Client: The target is a Knr4/Smi1-like domain-containing protein from Bacillota.

Target sequence: MKIKQDTIVRPLPSEELIKNHEKFWRLLLPESFLEFIKENNGVEVEEAIFECNNRGYAMERFLCILDDIENHPKGIYDIDVVFSQIGERLTDNEDLVGAEVLPIASLFAGDFVCLDFRTNKNNPTICIWSHEESGEFEPVTYNLADNFTGLLKMFSIDTK

Starting minibinder: MTRNEEYWVMLGLFFKSLFGQEDDPNDSPEESREKRKFKQFKVREMRKVLKRKMREDAERERQ

This is the structural model for those sequences.
């Protein structure tokens, strides 16, 4: 897969904006993801078809972090906009404060690639969250990669 | 943006306004949890309202 440089969502998120979102989610984003999103915010990828758990998927784009979503043509792809739509279906804990499964890329047909902090908050894995199979407080996920660097390697994504 | 996309962005703005508020340091852990649950409830109710508007818009376009 190759990133489509002309699809990078601008403005790029500042460190301050990202830190505010980390407080919001009560998470520390892995360094590999921070490095990626600071330069490739919301980017589309070419040849974005892959398999996981004997199912085929097509990636639409990475999600973005935006400060002003109201008038932005890509505001619909803001992580919090997505989270507000599906948040109860991302956790089995009605009492959760913050986030533990955080969507980071949109797949066609309503599925998402997520950072999964449930096993280890310091070293999130990558999962696919299934729209069709998940219910309120009943998330269904499939492990995709050991970490974000592993995801980029799996997709052969070159950000240079 | 489409009108449905505008509704989802409005929900996102509502979400950010509620969860961007800092916790009151005088709240007990239990009080903070209950306030969080109420914020989650408010977002869910707003989502229901916006979904209803989307259905109503779609019905008008068919007529």

Consultant: Every structure and every shift in binding discussed here is a computed prediction, unconfirmed by measurement.

Client: The first trial is K16R+G20T. Binder K16 forms salt bridges with target D78 and D80, hydrogen-bonds to H21 and rests against I69, while binder G20 grazes target F24. Should this be considered a gain-of-binding variant?

Consultant: Yes, it is predicted to gain binding, and it becomes the running best. R16 keeps the salt bridges and packing, trading the H21 bond for hydrogen bonds to the target backbone at L66 and D67. T20 still only brushes F24. Arginine's extra hydrogen-bond donors are a plausible reason, though neither substitution is tested alone.

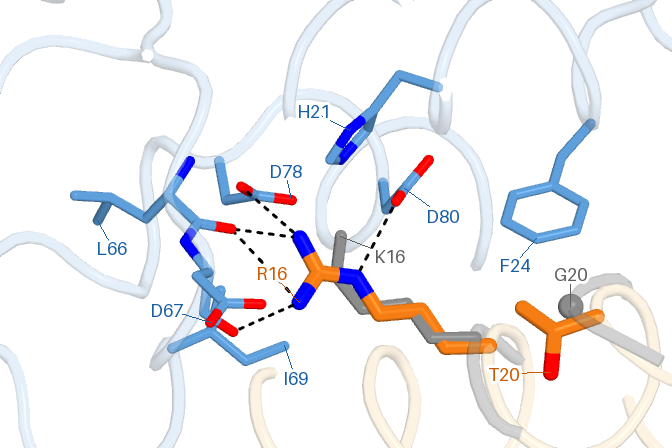
K16R+G20T near target F24, L66, D67, D78 and D80, with old side chains gray, new ones orange and target residues blue. Only one of the repeated predictions is pictured each time, with dashes for its possible hydrogen bonds; the discussion ignores those that don't recur across predictions.

Client: Binder L13 lies against target I69 and E70, and binder R44 against target E88. Which direction does binding move with L13F+R44E?

Consultant: Sharply downward in the prediction. No reliable pose emerges, so the new contacts are unknown. Phenylalanine may crowd the target loop, or glutamate may be repelled by E88.

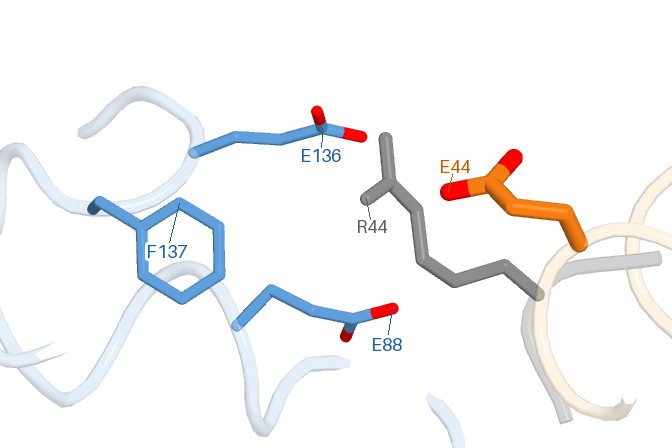
R44E overlaid on the running best's pose, beside target E88, E136 and F137.

Client: Binder F15 sits against target D80, F83 and S84, and binder R33 against target D95. Is F15W+R33L neutral as far as binding goes?

Consultant: No, it's predicted to be very detrimental. L33 still meets D95, while W15 keeps F83 and S84 but loses D80. The larger ring may fit poorly, though removing a positive charge beside D95 could also matter.

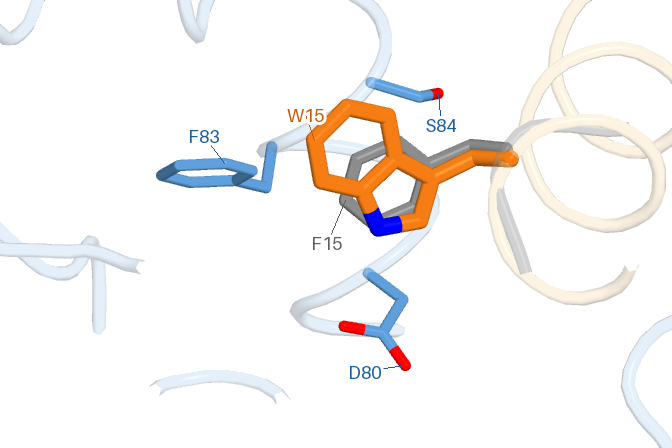
F15W with target D80, F83 and S84.

Client: Binder E22, in the loop, pairs with target K23, and binder R36 leans on target V97. Does E22D+R36W count as a gain of binding?

Consultant: No, predicted binding is about the same, so the running best stands. The shorter D22 loses the salt bridge. W36 touches target F24, V97 and G98 and hydrogen-bonds to the L96 backbone, while packing on Q85 diminishes elsewhere. Gains and losses may cancel.

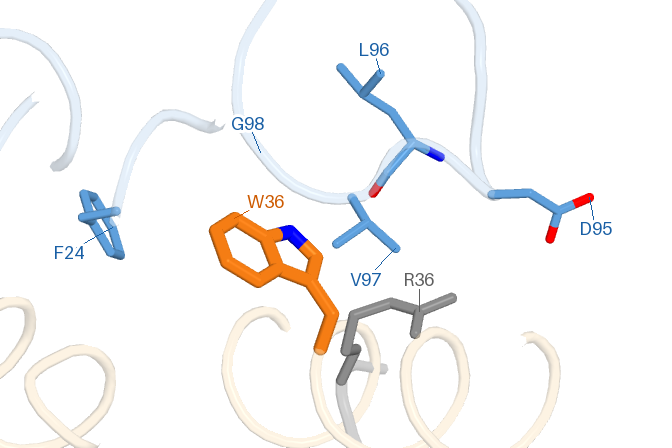
R36W with target F24, L96, V97 and G98.

Client: Binder L11, on the first helix, nestles against target S84 and Q85. Which way does binding go with L11Y?

Consultant: Far downward, as modelled. Y11 keeps only S84. Binder F15 also loses target D80, binder D23 its salt bridge to target R26, and binder R47 its bond to the target's Q85 backbone. Tyrosine seems too bulky here, unsettling the wider interface.

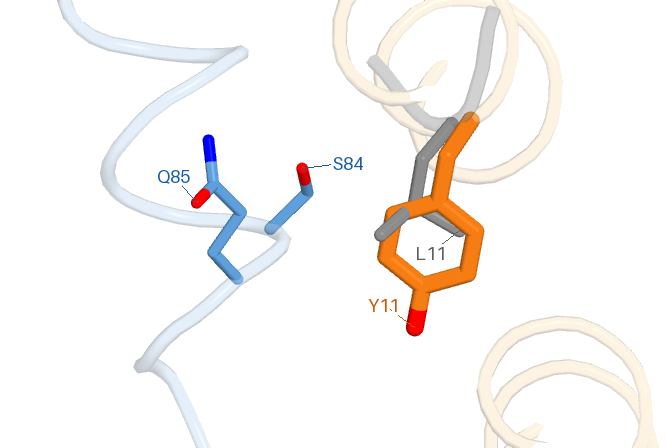
L11Y with target S84 and Q85.

Client: Binder T20 skims target F24, and binder E22 has its salt bridge to target K23. Is T20A+E22D a neutral change?

Consultant: Yes, it's computed to be roughly neutral, and it isn't kept. A20 still skims F24, and D22 has no lasting contact. Neither the threonine nor that salt bridge looks essential.

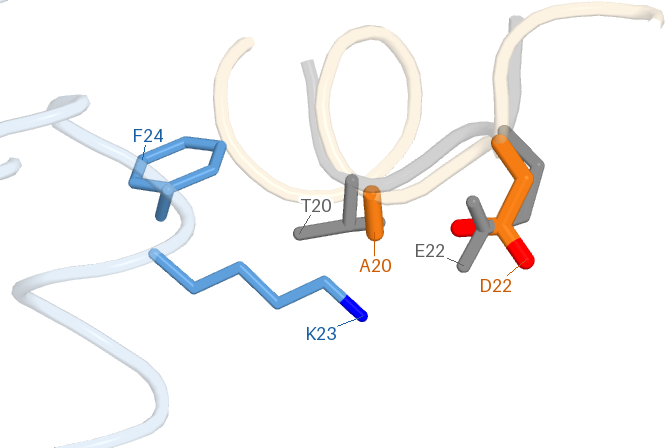
T20A+E22D with target K23 and F24.

Client: Binder V9 contacts target I69 and G75, and binder R16 engages target D78, D80 and the nearby backbone. Should V9A+R16D be considered a gain-of-binding variant?

Consultant: No, it is predicted to lose binding badly, with no dependable pose. Aspartate probably repels the target's aspartates, and the smaller alanine may give up packing too.

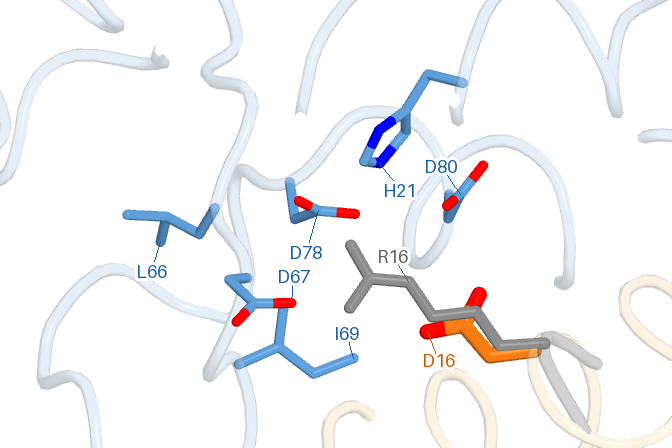
R16D overlaid on the running best's pose, near target L66, D67, D78 and D80.

Client: Binder W8 lies across target I76 and Q85, while binder F19 just reaches target F24. Where does binding move with W8S+F19L?

Consultant: Steeply downward, by prediction. S8 hydrogen-bonds to Q85 but leaves I76, L19 stays marginal, and binder D23 loses target R26. A small polar group probably cannot replace tryptophan's broad surface, although F19L may share the blame.

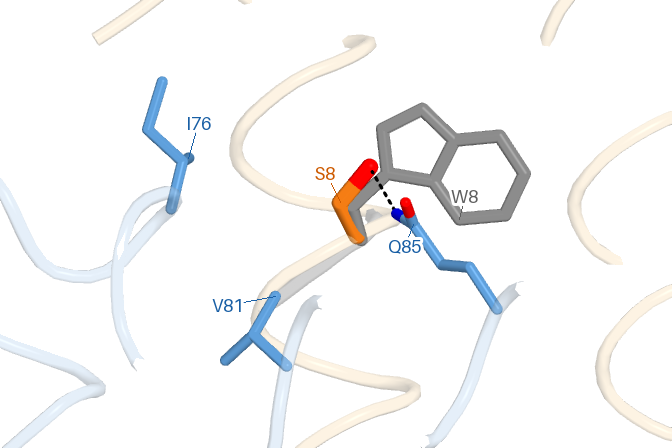
W8S with target I76, V81 and Q85.

Client: R16N+T20V changes the binder's arginine at target D78 and D80 and its light contact with target F24. Is that neutral for binding?

Consultant: No, it's expected to be highly detrimental, and the binder cannot be placed with confidence. Asparagine is short and uncharged, so lost salt bridges are the likeliest cause, with valine's part unknown.

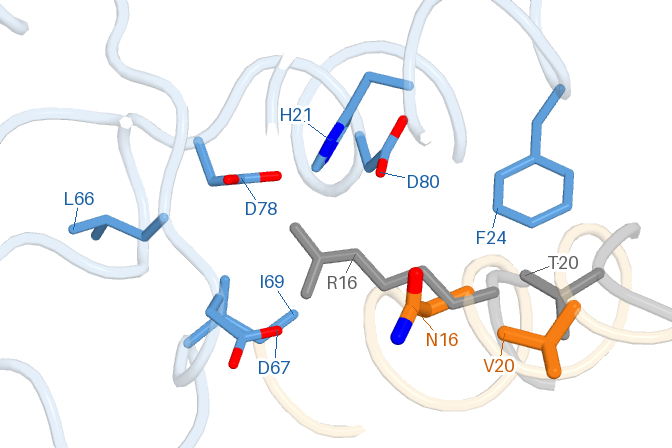
R16N+T20V overlaid on the running best's pose, near target F24, D78 and D80.

Client: Binder F15 rests on target D80, F83 and S84, and binder Q40 hardly reaches target E94 and L96. Is F15Y+Q40R a gain-of-binding variant?

Consultant: Yes, it gains predicted binding, and both substitutions join the running best. Y15 keeps the same partners, while R40 hydrogen-bonds to the E94 backbone. A long, positive side chain plausibly suits this acidic loop, but this trial cannot divide the credit.

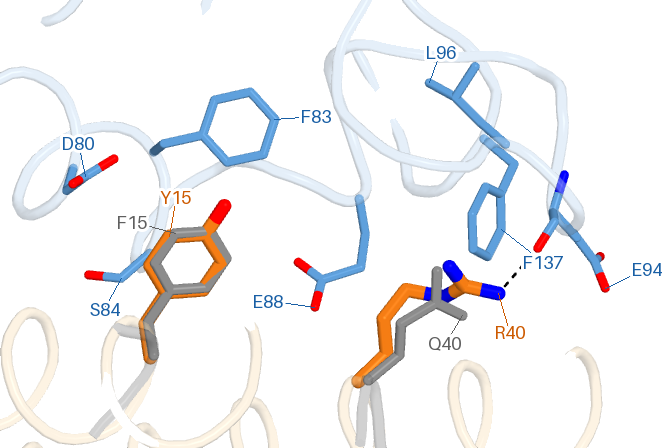
F15Y+Q40R with target D80, F83, S84, E94 and L96.

Client: From there, with binder Y15 on target D80, F83 and S84 and binder R40 bonded to target E94, which direction does binding move with Y15F+R40K?

Consultant: Nowhere; the prediction stays about flat, and Y15 and R40 remain. F15 makes the same contacts, and K40 bonds to the target backbone at E94 and L96. The hydroxyl seems dispensable, suggesting that the earlier gain owes more to a positive residue at 40.

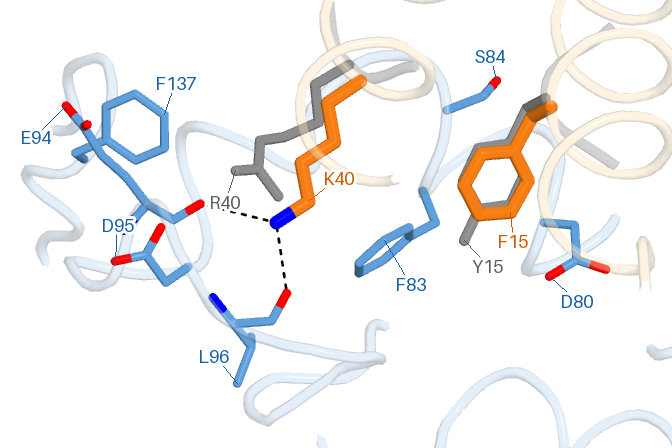
Y15F+R40K with target D80, F83, S84, E94 and L96.

Client: L11Y+R40N alters the binder's contacts with target S84 and Q85 and with the E94 backbone. Is it neutral as far as binding goes?

Consultant: No, it's modelled as strongly detrimental. Y11 again loses Q85, and N40 scarcely reaches E94. Binder Y15 loses target D80, and binder R16 its backbone bonds. L11Y was already damaging alone, so the cost of asparagine is unclear.

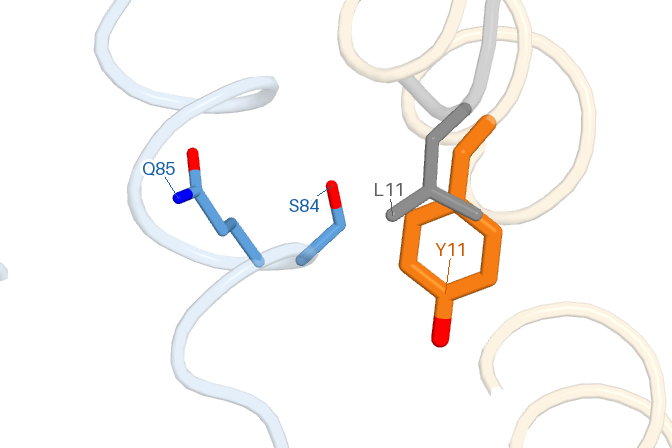
L11Y beside target S84 and Q85.

Client: Binder R16 holds target D78 and D80, and binder R40 the target's E94 backbone. Should R16A+R40N be considered a gain?

Consultant: No, a large loss of binding is predicted, without a trustworthy pose. Alanine's side chain offers neither charge nor hydrogen bonds, which probably matters most, though R40N may contribute.

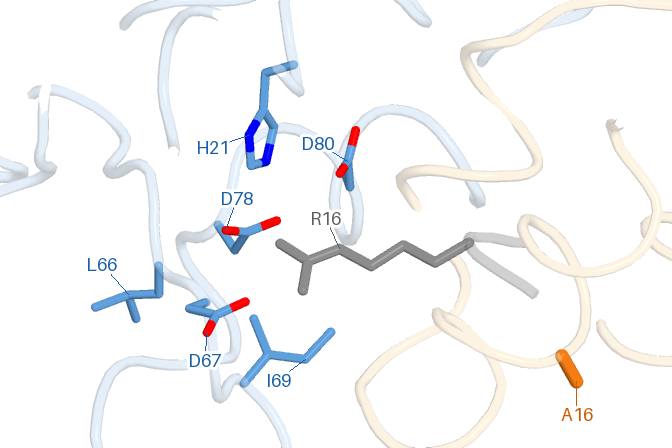
R16A overlaid on the running best's pose, near target I69, D78 and D80.

Client: Binder E5 touches target I76, and binder R44 lies along target E88. Which way does binding move with E5L+R44Y?

Consultant: Downward, by a wide computed margin. L5 keeps I76, Y44 only grazes target E88 and E136, and binder M1 leaves target P73. Binder R40 adds a bond to the target's L96 backbone, but removing a positive charge beside glutamates may outweigh that. E5L cannot be excluded as a cause.

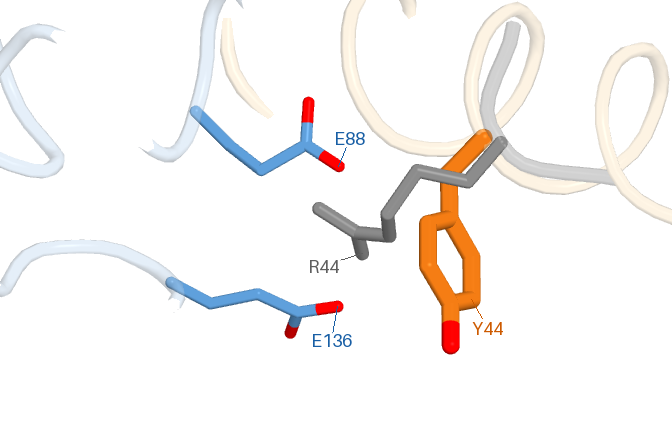
R44Y with target E88 and E136.

Client: Binder K48, on the second helix, has no persistent target contact. Is K48E a neutral change?

Consultant: Yes, essentially neutral in the prediction, and it isn't carried forward. E48 finds no partner either, which is presumably why the charge reversal is tolerated.

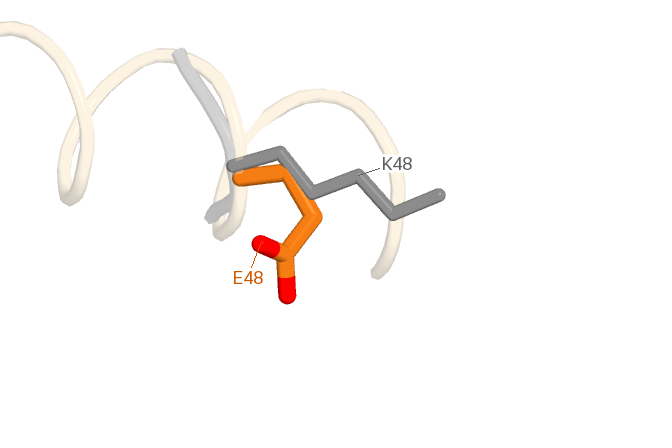
K48E, with no target residue near enough to draw.

Client: Binder R16 reaches from the first helix to target L66, D67, I69, D78 and D80. Does R16P count as a gain-of-binding variant?

Consultant: No, predicted binding falls heavily, and no convincing pose remains. Proline cannot make arginine's interactions and may also distort the helix.

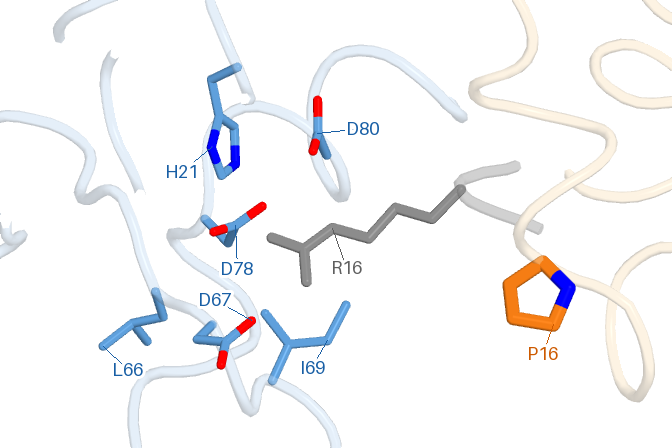
R16P overlaid on the running best's pose, near target L66, D67, D78 and D80.

Client: Binder V43, on the second helix, makes glancing contact with target S84. Which direction does binding move with V43R?

Consultant: Far downward, the prediction says. R43 gains a salt bridge to target E88, but binder K37 loses its own to target D95, and binder T20 leaves target F24. The long side chain may shift the binder, though these contacts don't fully explain so large a drop.

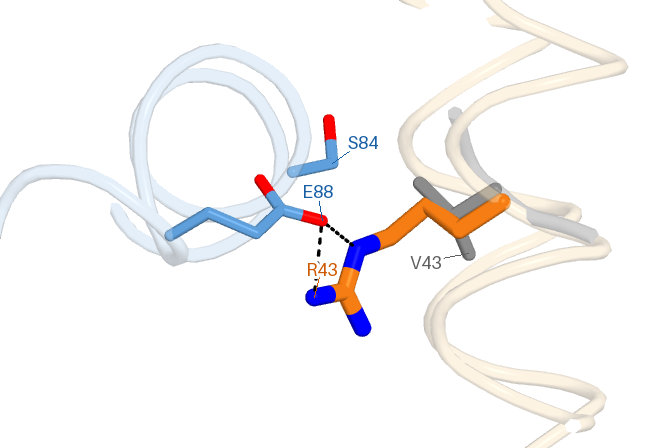
V43R with target S84 and E88.

Client: Binder R36, on the same helix, rests on target V97. Is R36Y neutral for binding?

Consultant: No, it's predicted to be beneficial, and it enters the running best. Y36 covers target V97 and G98 and hydrogen-bonds to the G98 backbone. Binder R16, R33 and R40 pick up target H21, V97 and E88 respectively, while contacts with target P73 and G75 lapse. A flat ring probably fits well where glycine leaves the backbone exposed.

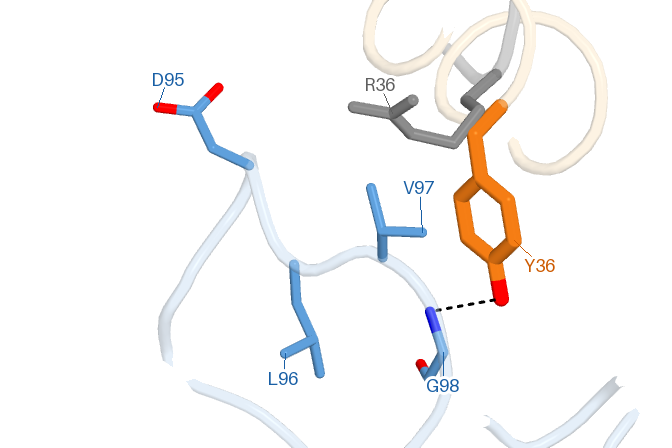
R36Y with target D95, L96, V97 and G98.

Client: Binder R16 now bonds to target H21 as well as L66, D67, D78 and D80, and binder F19 brushes target F24. Should R16E+F19L be considered a gain-of-binding variant?

Consultant: No, it suffers a large predicted loss, and its pose is unresolved. Glutamate facing aspartates suggests repulsion, although F19L is never tested alone.

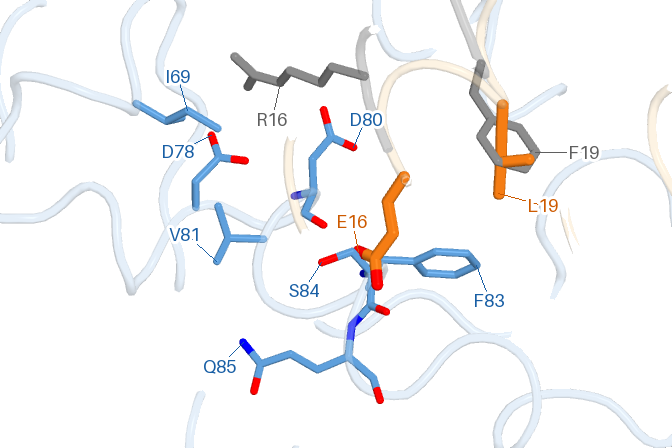
R16E+F19L overlaid on the running best's pose, with target I69, D78, D80 and F83.

Client: Which design is best overall?

Consultant: The one carrying F15Y+K16R+G20T+R36Y+Q40R. It is predicted to bind far better than the start, with a confidently modelled interface.

Its sequence: MTRNEEYWVMLGLFYRSLFTQEDDPNDSPEESREKYKFKRFKVREMRKVLKRKMREDAERERQ

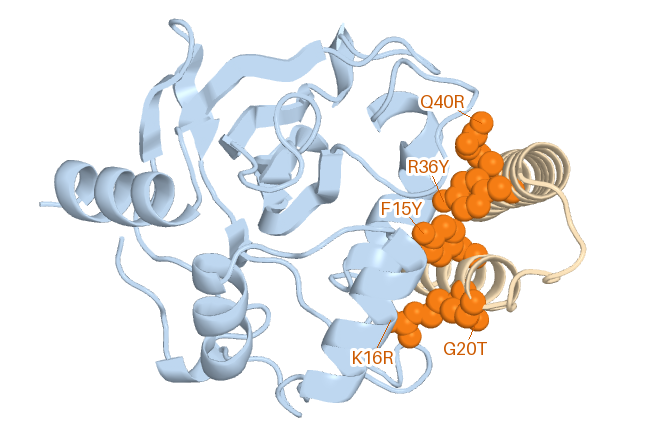
The whole final complex, with the target pale blue, the binder pale orange and side chains that differ from the start as orange spheres.

Client: What does this target want from a binder?

Consultant: The predictions favor arginine at binder position 16, pairing with target D78 and D80 and bonding to the neighboring backbone. Every variant with an acidic or uncharged residue there fares far worse, though only proline is tried alone. Along the same helix, they favor W8 over target I76 and Q85, leucine at 11 and 13, and phenylalanine or tyrosine at 15. The evidence for 8, 13 and 15 comes from paired substitutions.

On the second helix, they favor tyrosine at 36 against target V97 and G98, arginine or lysine at 40 for the target's E94 backbone, and probably arginine at 44 near target E88 and E136. Binder D23, K37 and R47 form salt bridges with target R26, D95 and E88 respectively, but are never varied. Positions 20, 22 and 48 tolerate the changes tried.

The predictions argue against acidic residues facing the target's acidic patches, and against extra bulk such as tyrosine at 11 or arginine at 43, even when it brings a new salt bridge.